Designing a minibinder against a gene transfer agent family protein

A binding site built from helices poses a problem of both shape and chemistry. This one, on a gene transfer agent family protein from Candidatus Colimorpha enterica, mixes small and bulky nonpolar side chains with polar and charged groups. A partner must cover the uneven surface without crowding it or leaving buried polar atoms unpaired. All structures and binding outcomes here are computer predictions, not measurements.

Target sequence: MTAADTKGLEIPDCVIPLCINGKEFRLYATSGLSDTLVALAEEAVRLSVLTKDGNRSSVTVKFLERAIDGILGDGAVDGIFGEREPDICGLCDIVTYIAAEFADYGKMRLDRMARIGGDAE

Starting binder sequence: DEEERRDIKRIIRMIYNIIKRFADFLRRSKNPEVREEAERILEEAEEIFEELEERDDFDEDELIRILFRLLALLVRLMALFRRLQ

Computed backbone of the complex, before any changes:
């Protein structure tokens, strides 16, 4: 058979299901997501140093929109807000929800690793 | 706007609490670089939050600066998840 014989490699579920304003998202905890988060973190550091007073709110909103679309997929902010204009508080609520769900995923992974590996330290 | 300042402060507190939650479980990682980076981020976040809690005369621009700084720390924490293993 071909590469379609994918049933021979079953990888544990790395999907984090999310629901925001009734819209469902699936966050895949892969190296692709990791690369996106690294890039966002580097951008955040750069922006925090370079952003001038007076533009800080606009820069923050744009960063949050890029972060959410980068994490959830292009168009995610538009899908969540619809015709409403995104605001800092709403965007931050989305980011904190994502972060909390991601923290739960990370904790579950560490708990599973401890049971399997017999963590010594 | 006083209402907006209150909303921003609430969000700052929520972000800080998530940073603490992240750092708390990251110290269980077997990767010492992850543990050390998480601790540095938490210390920085604690300093920022203590400044927020010790003053009540922040204007909106100052609060947005604090918010942005904590958001950057949160994203740095999230980026560590791949290195847990």
């Amino acid at each position: 058979m071909t590469a379609a014989d994918t049933k021979g490699l079953e990888i544990p579920d790395c999907v984090i299901p999310l629901c925001i304003n009734g819209k469902e998202f699936r966050l895949y905890a892969t190296s692709g997501l990791s690369d996106t988060l690294v890039a966002l973190a580097e951008e955040a550091v750069r922006l925090s140093v370079l952003t001038k007073d007076g533009n800080r709110s606009s820069v923050t909103v744009k960063f949050l929109e890029r972060a959410i679309d980068g994490i959830l997929g292009d168009g995610a902010v538009d899908g969540i807000f619809g015709e409403r204009e995104p605001d800092i508080c709403g965007l931050c609520d989305i980011v904190t929800y994502i972060a909390a769900e991601f923290a739960d995923y990370g904790k579950m992974r560490l708990d599973r690793m401890a049971r399997i590996g017999g963590d010594a330290e | 706007d006083e209402e907006e300042r209150r909303d921003i402060k609430r969000i700052i507190r929520m972000i800080y609490n998530i940073i603490k939650r992240f750092a708390d479980f990251l110290r269980r990682s077997k990767n010492p670089e992850v543990r050390e980076e998480a601790e540095r981020i938490l210390e920085e976040a604690e300093e920022i939050f203590e400044e927020l809690e010790e003053r009540d005369d922040f204007d909106e621009d100052e609060l947005i600066r604090i918010l942005f700084r904590l958001l950057a720390l949160l994203v740095r924490l999230m980026a560590l998840f791949r290195r847990l293993q």

The 85-residue binder meets the target mainly through its first and third helices. Each mutant is made from the best binder so far, called the parent sequence.

1. Placed in the parent sequence, p.Ala79Val and p.Phe81His shift predicted binding sharply for the worse. Binder Val79 still meets target Leu37 and Val38, while His81 keeps target Phe102 but trades Ala29 for Gly106. Salt bridges to target Asp93 and Asp111 disappear. Either the branched valine or the more polar ring could be responsible.

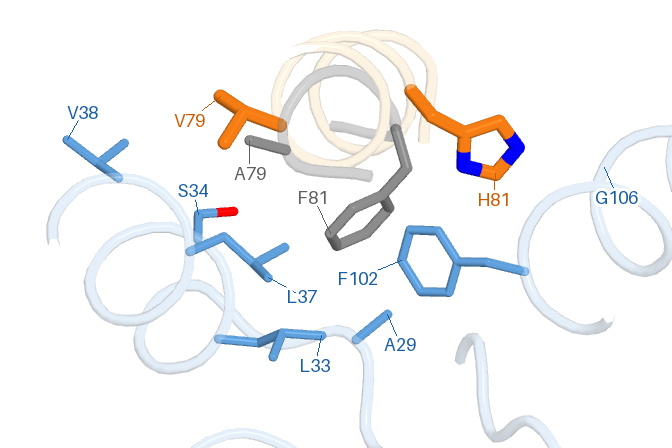
Mutations p.Phe81His and p.Ala79Val, with old side chains gray, new ones orange, and target residues including Ala29, Leu37, Val38 and Phe102 blue. Throughout, dashed lines are the polar contacts of just the one model drawn; the description keeps to bonds found in a majority of the models.

2. Judged against the parent sequence, p.Arg65Phe confers essentially no change in predicted binding. Phenylalanine removes a positive charge beside target Arg56 and still lies against that residue. The repulsion apparently costs little, and the mutation is not retained.

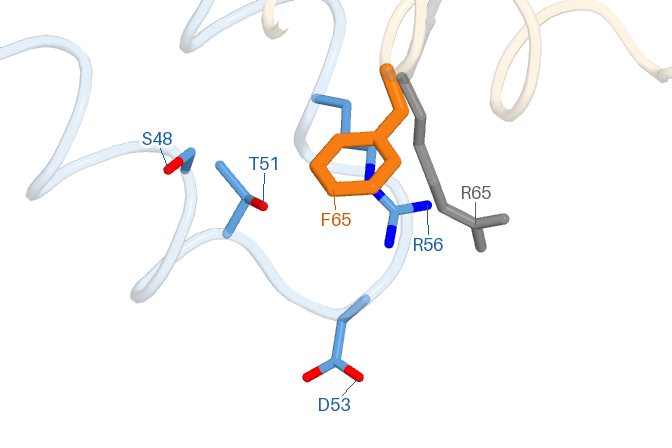
Mutation p.Arg65Phe with target Ser48, Thr51, Asp53 and Arg56.

3. Predicted affinity following p.Phe22Tyr and p.Ile64Lys turns out higher. Binder Tyr22 keeps the ring's contacts with target Phe102 and Ala103. Lys64 replaces packing against target Arg56 and Ser57 with a hydrogen bond to Ser57, and binder Arg65 moves from target Arg56 to Ser48. Neither mutation can be credited alone, and both are carried forward.

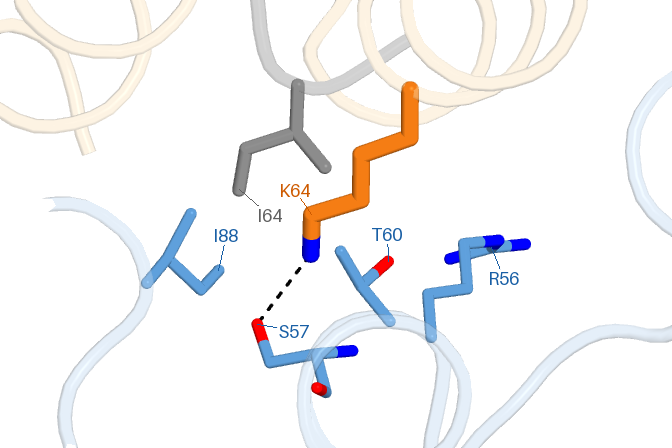
Mutation p.Ile64Lys with target Arg56, Ser57, Thr60 and Ile88.

4. In the mutant carrying p.Phe25Met and p.Leu71Tyr, the modelled interaction is greatly weakened. Binder Phe25 spans target Ala103, Gly106, Lys107 and Leu110, whereas methionine reaches only Lys107. Binder Tyr71 presses against target Leu64, Cys92 and Val95, where leucine made only glancing contact. Lost aromatic coverage and a hydroxyl in nonpolar surroundings are both plausible costs.

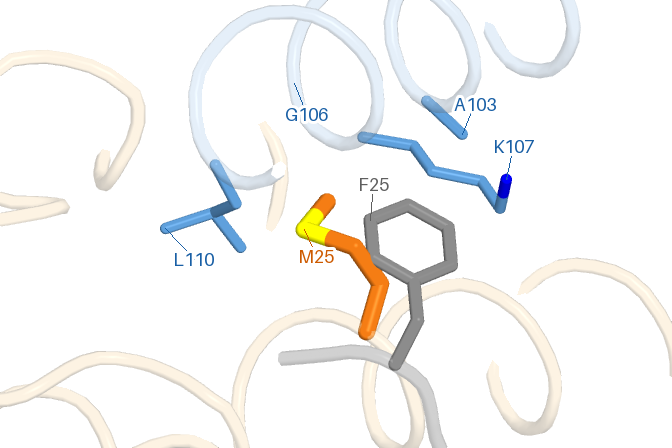
Mutation p.Phe25Met with target Ala103, Gly106, Lys107 and Leu110.

5. Between the parent sequence and the mutant with p.Tyr22Phe and p.Ala79Arg, the better predicted binder is the parent, by far. Binder Phe22 retains target Phe102 and Ala103. Arg79 lies against target Val38, which alanine only grazed. A long, charged side chain may suit this nonpolar patch poorly, although losing the tyrosine hydroxyl could also matter.

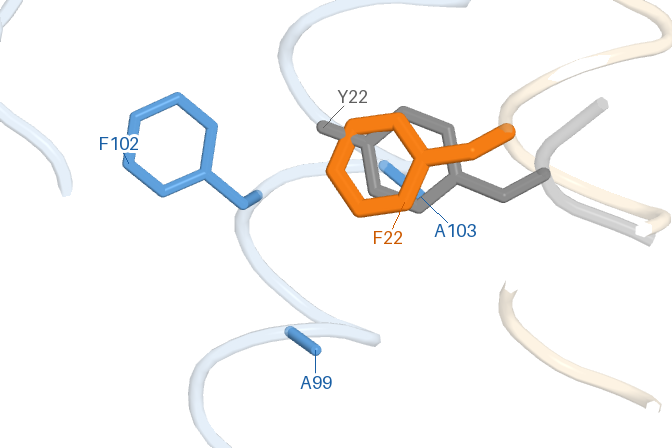
Mutation p.Tyr22Phe with target Ala99, Phe102 and Ala103.

6. Introducing p.Ser29Phe into the parent sequence shifts computed binding unfavorably. This binder loop position now rests on target Leu110, which serine hardly reached, but binder Phe81 and Arg82 lose target Ala29 and Ser31, respectively. The local gain seems to come at the expense of the third helix.

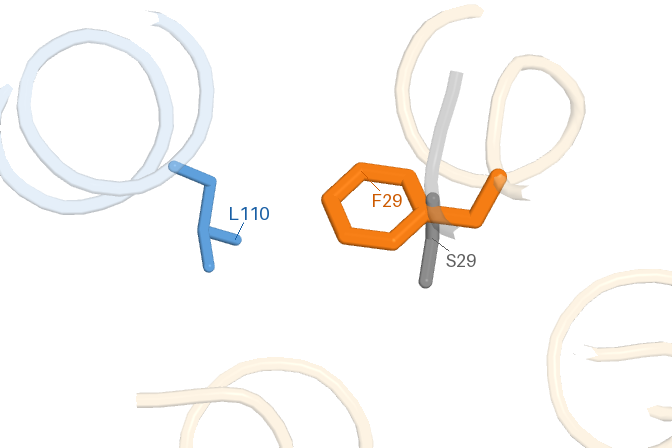
Mutation p.Ser29Phe with target Leu110.

7. Relative to the parent sequence, p.Phe68Ile confers greatly diminished predicted binding. Binder Phe68 sits among target Ala44, Leu47, Ser48, Val59, Thr60 and Phe63, and isoleucine loses Val59 and Phe63. Both side chains are hydrophobic, so the reach and flat shape of the ring probably make the difference.

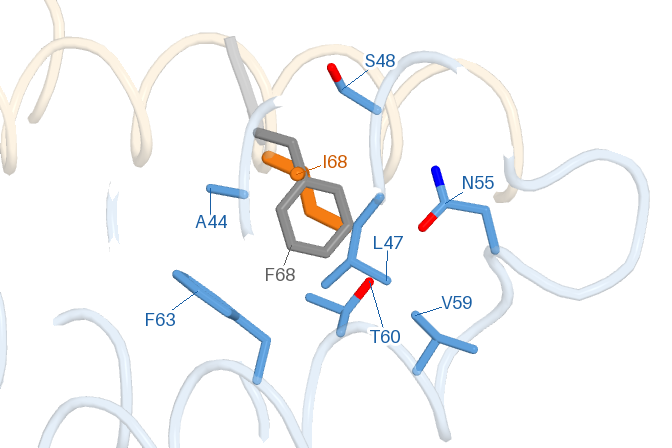
Mutation p.Phe68Ile with target Ala44, Leu47, Val59 and Phe63.

8. Computed affinity following p.Glu4His and p.Phe68Trp turns out much lower. Binder position 4 only skims the target in either form. Trp68 keeps target Leu47, Ser48 and Phe63 but loses Ala44, Val59 and Thr60. The larger ring may seat poorly in this pocket, though its effect is not isolated.

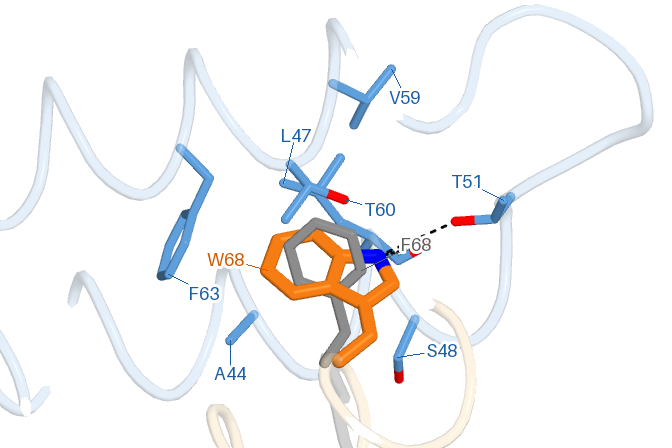
Mutation p.Phe68Trp with target Leu47, Ser48, Thr60 and Phe63.

9. With p.Arg65Asn and p.Gln85Leu, the modelled interaction is strengthened. Binder Asn65 exchanges packing on target Ser48 for a hydrogen bond to the backbone of Thr51. At the binder's terminus, glutamine touched target Met113, whereas leucine nestles among Phe102, Tyr105, Gly106 and Leu110. Nonpolar burial and the hydrogen bond may both contribute, and both mutations join the parent sequence.

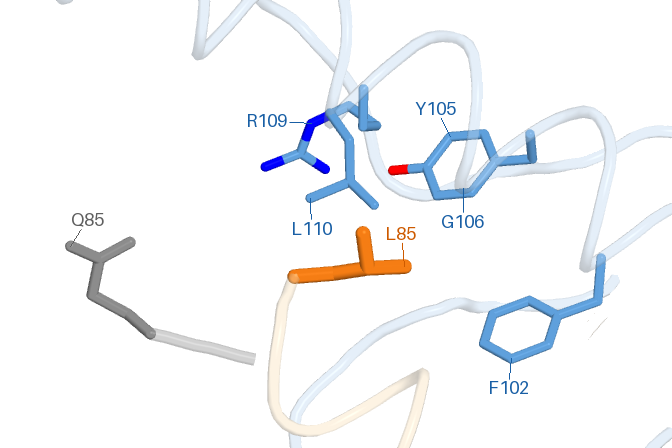
Mutation p.Gln85Leu, with the old binder laid onto the new pose, beside target Phe102, Tyr105, Gly106 and Leu110.

10. Of the parent sequence and the mutant bearing p.Ile11Phe and p.Leu74Tyr, the parent is predicted to bind far better. Binder Phe11 adds target Asp93 to its contacts with Cys89 and Cys92, and Tyr74 stays on target Ala99. However, binder Ile18, Arg21 and Tyr22 each lose packing, suggesting that the added bulk unsettles the first helix.

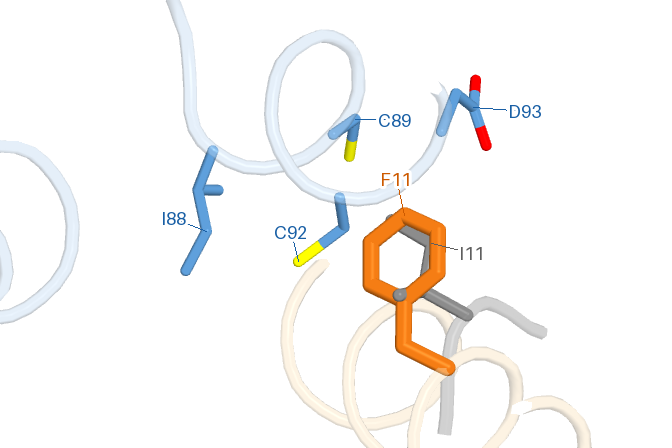
Mutation p.Ile11Phe with target Ile88, Cys89, Cys92 and Asp93.

11. Placing p.Leu74Gln and p.Met78Asp in the parent sequence causes a large unfavorable shift in predicted binding. Binder Gln74 still touches target Ala99, while Asp78 keeps target Leu37 and trades Ala99 for Phe102. Contact persists, but burying an amide and a carboxylate against nonpolar groups probably strips away their water without compensation.

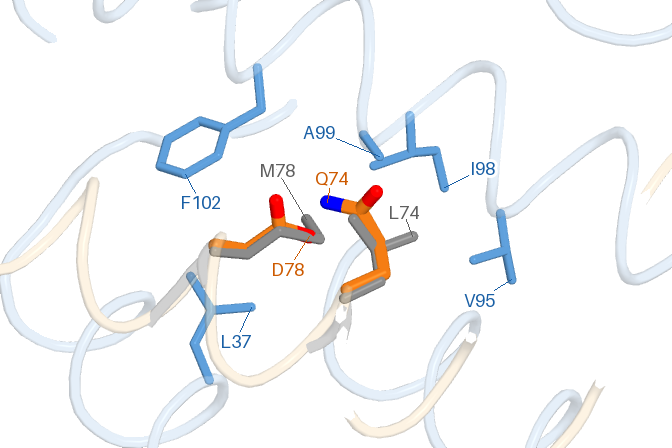
Mutations p.Met78Asp and p.Leu74Gln with target Leu37, Ala99 and Phe102.

12. Judged against the parent sequence, p.Val75Phe confers improved predicted binding. The ring preserves valine's contacts with target Leu40, Ala41 and Phe63 and extends to Leu37 and Val95. It appears to fill hydrophobic space between target helices that valine left empty. The mutation is carried forward.

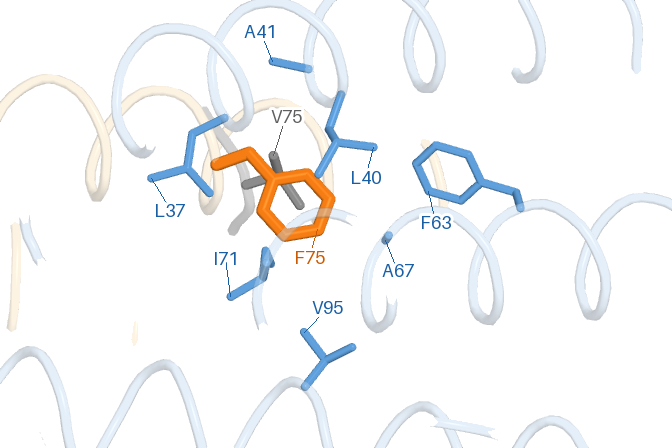
Mutation p.Val75Phe with target Leu37, Leu40, Ala41, Phe63 and Val95.

13. Expected affinity following p.Ile11Leu and p.Arg82Gln turns out about the same. Binder Leu11 keeps target Cys89 and Cys92 and adds Ile88. Binder Arg82 hydrogen-bonds to target Ser34 and the Thr30 backbone, whereas glutamine bonds to the backbones of Ala29 and Thr30. One polar arrangement may substitute for the other. Neither mutation is kept.

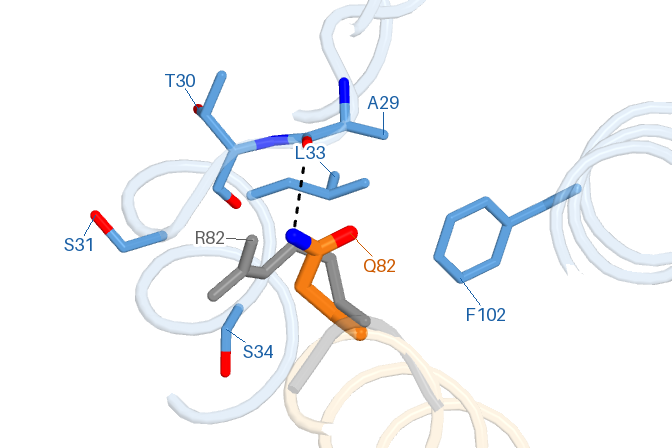
Mutation p.Arg82Gln with target Ala29, Thr30, Ser34 and Phe102.

14. In the mutant combining p.Ile11Leu and p.Lys64Leu, the modelled interaction is roughly preserved. Binder Leu11 again reaches target Ile88. Leu64 stays against target Arg56 but gives up the hydrogen bond to Ser57, which thus seems dispensable, perhaps offset by a new bond from binder Asn65 to target Arg56. The parent sequence stands.

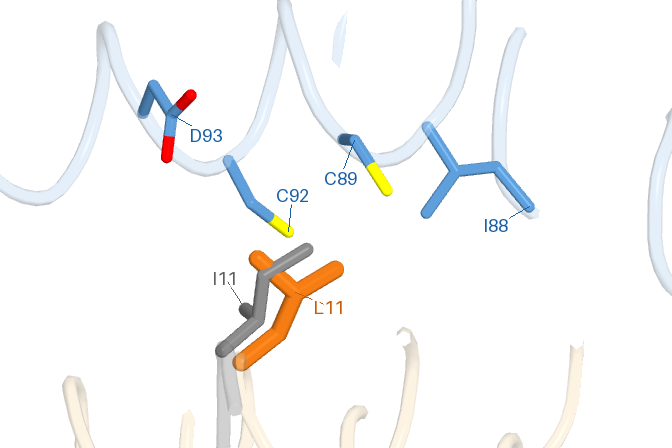
Mutation p.Ile11Leu with target Ile88, Cys89, Cys92 and Asp93.

15. Between the parent sequence and the mutant with p.Phe58Leu and p.Arg76Tyr, neither is clearly the better predicted binder. Binder loop position 58 has no lasting contact with the target in either form, and Tyr76 rests on target Ala41 as arginine did. So little changes locally that the tie is unsurprising, and the parent is retained.

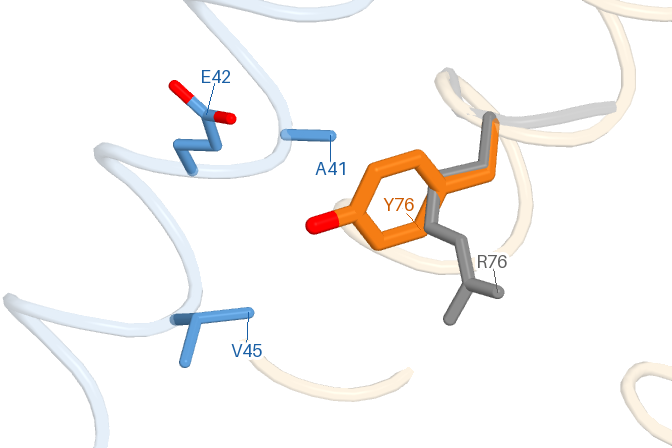
Mutation p.Arg76Tyr with target Ala41, Glu42 and Val45.

16. Added to the parent sequence, p.Ala72Leu and p.Arg82His shift computed binding unfavorably. Binder position 72 moves from target Ala41 to Ala44. His82 keeps the hydrogen bond to the target Thr30 backbone but not that to Ser34, and binder Phe75 loses target Leu37. Other mutants shed the Ser34 bond without evident cost, so disturbed packing is the likelier explanation.

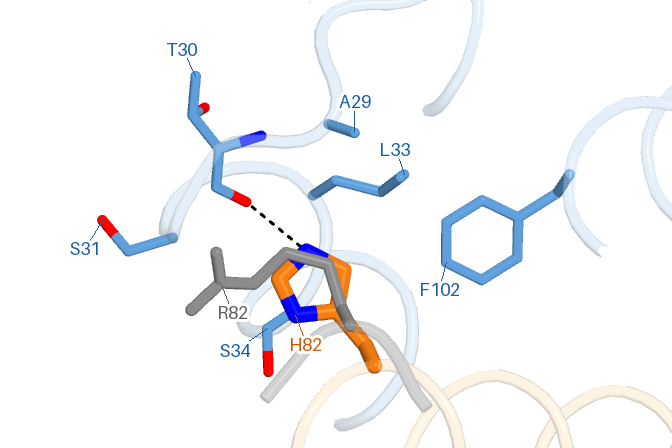
Mutation p.Arg82His with target Thr30, Leu33, Ser34 and Phe102.

17. Predicted affinity following p.Ile11Leu and p.Arg76Tyr turns out practically unchanged. Binder Leu11 adds target Ile88, Tyr76 remains on target Ala41, and binder Arg82 loses its bond to target Ser34. Extra packing appears elsewhere, and the contacts do not explain why it brings no gain. Neither mutation is adopted.

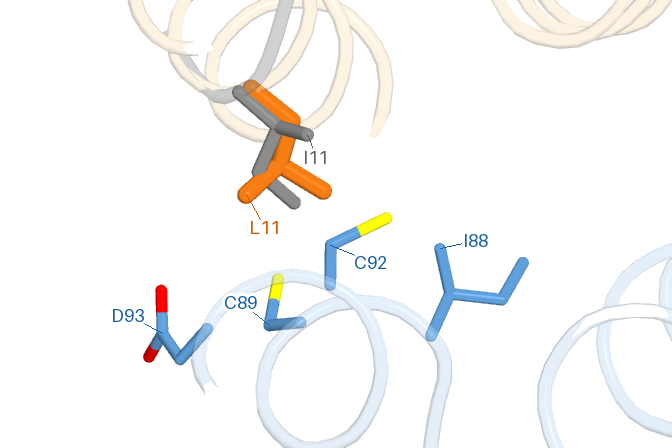
Mutation p.Ile11Leu beside target Ile88, Cys89, Cys92 and Asp93.

The best design overall is mutant 12, which carries p.Phe22Tyr, p.Ile64Lys, p.Arg65Asn, p.Val75Phe and p.Gln85Leu. It is predicted to bind far better than the starting design, and its interface is modelled with confidence.

Final binder sequence: DEEERRDIKRIIRMIYNIIKRYADFLRRSKNPEVREEAERILEEAEEIFEELEERDDFDEDELKNILFRLLALLFRLMALFRRLL

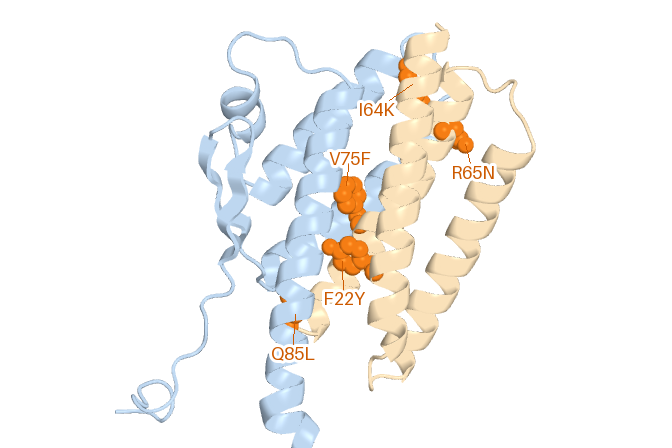
The final complex, with the target pale blue, the binder pale orange, and side chains that differ from the start as orange spheres.

The predictions favor a closely fitted hydrophobic core on the binder's third helix. The clearest evidence, from single mutations, supports phenylalanine at position 68, against target Leu47 and Phe63, and at position 75, between target Leu37 and Val95. Paired mutations suggest keeping binder Leu74 and Met78 nonpolar. They also support aromatic rings at binder positions 22, 25 and 81 and leucine at 85, which together cover the target helix from Ala99 to Leu110.

Around this core, the favored design offers hydrogen bonds from binder Tyr22, Asn65 and Arg82 to the target backbone, and salt bridges from binder Arg10 and Arg21 to target Asp93 and Asp104. Binder positions 64 and 76 appear to accept quite different side chains, while 11 tolerates leucine and 82 glutamine.

The predictions disfavor isoleucine at binder position 68 and phenylalanine at 29. With less certainty, because these mutations come in pairs, they also argue against tryptophan at 68, phenylalanine at 11, tyrosine at 71 or 74, polar or charged groups at 74, 78 and 81, and enlarging the alanines at 72 and 79.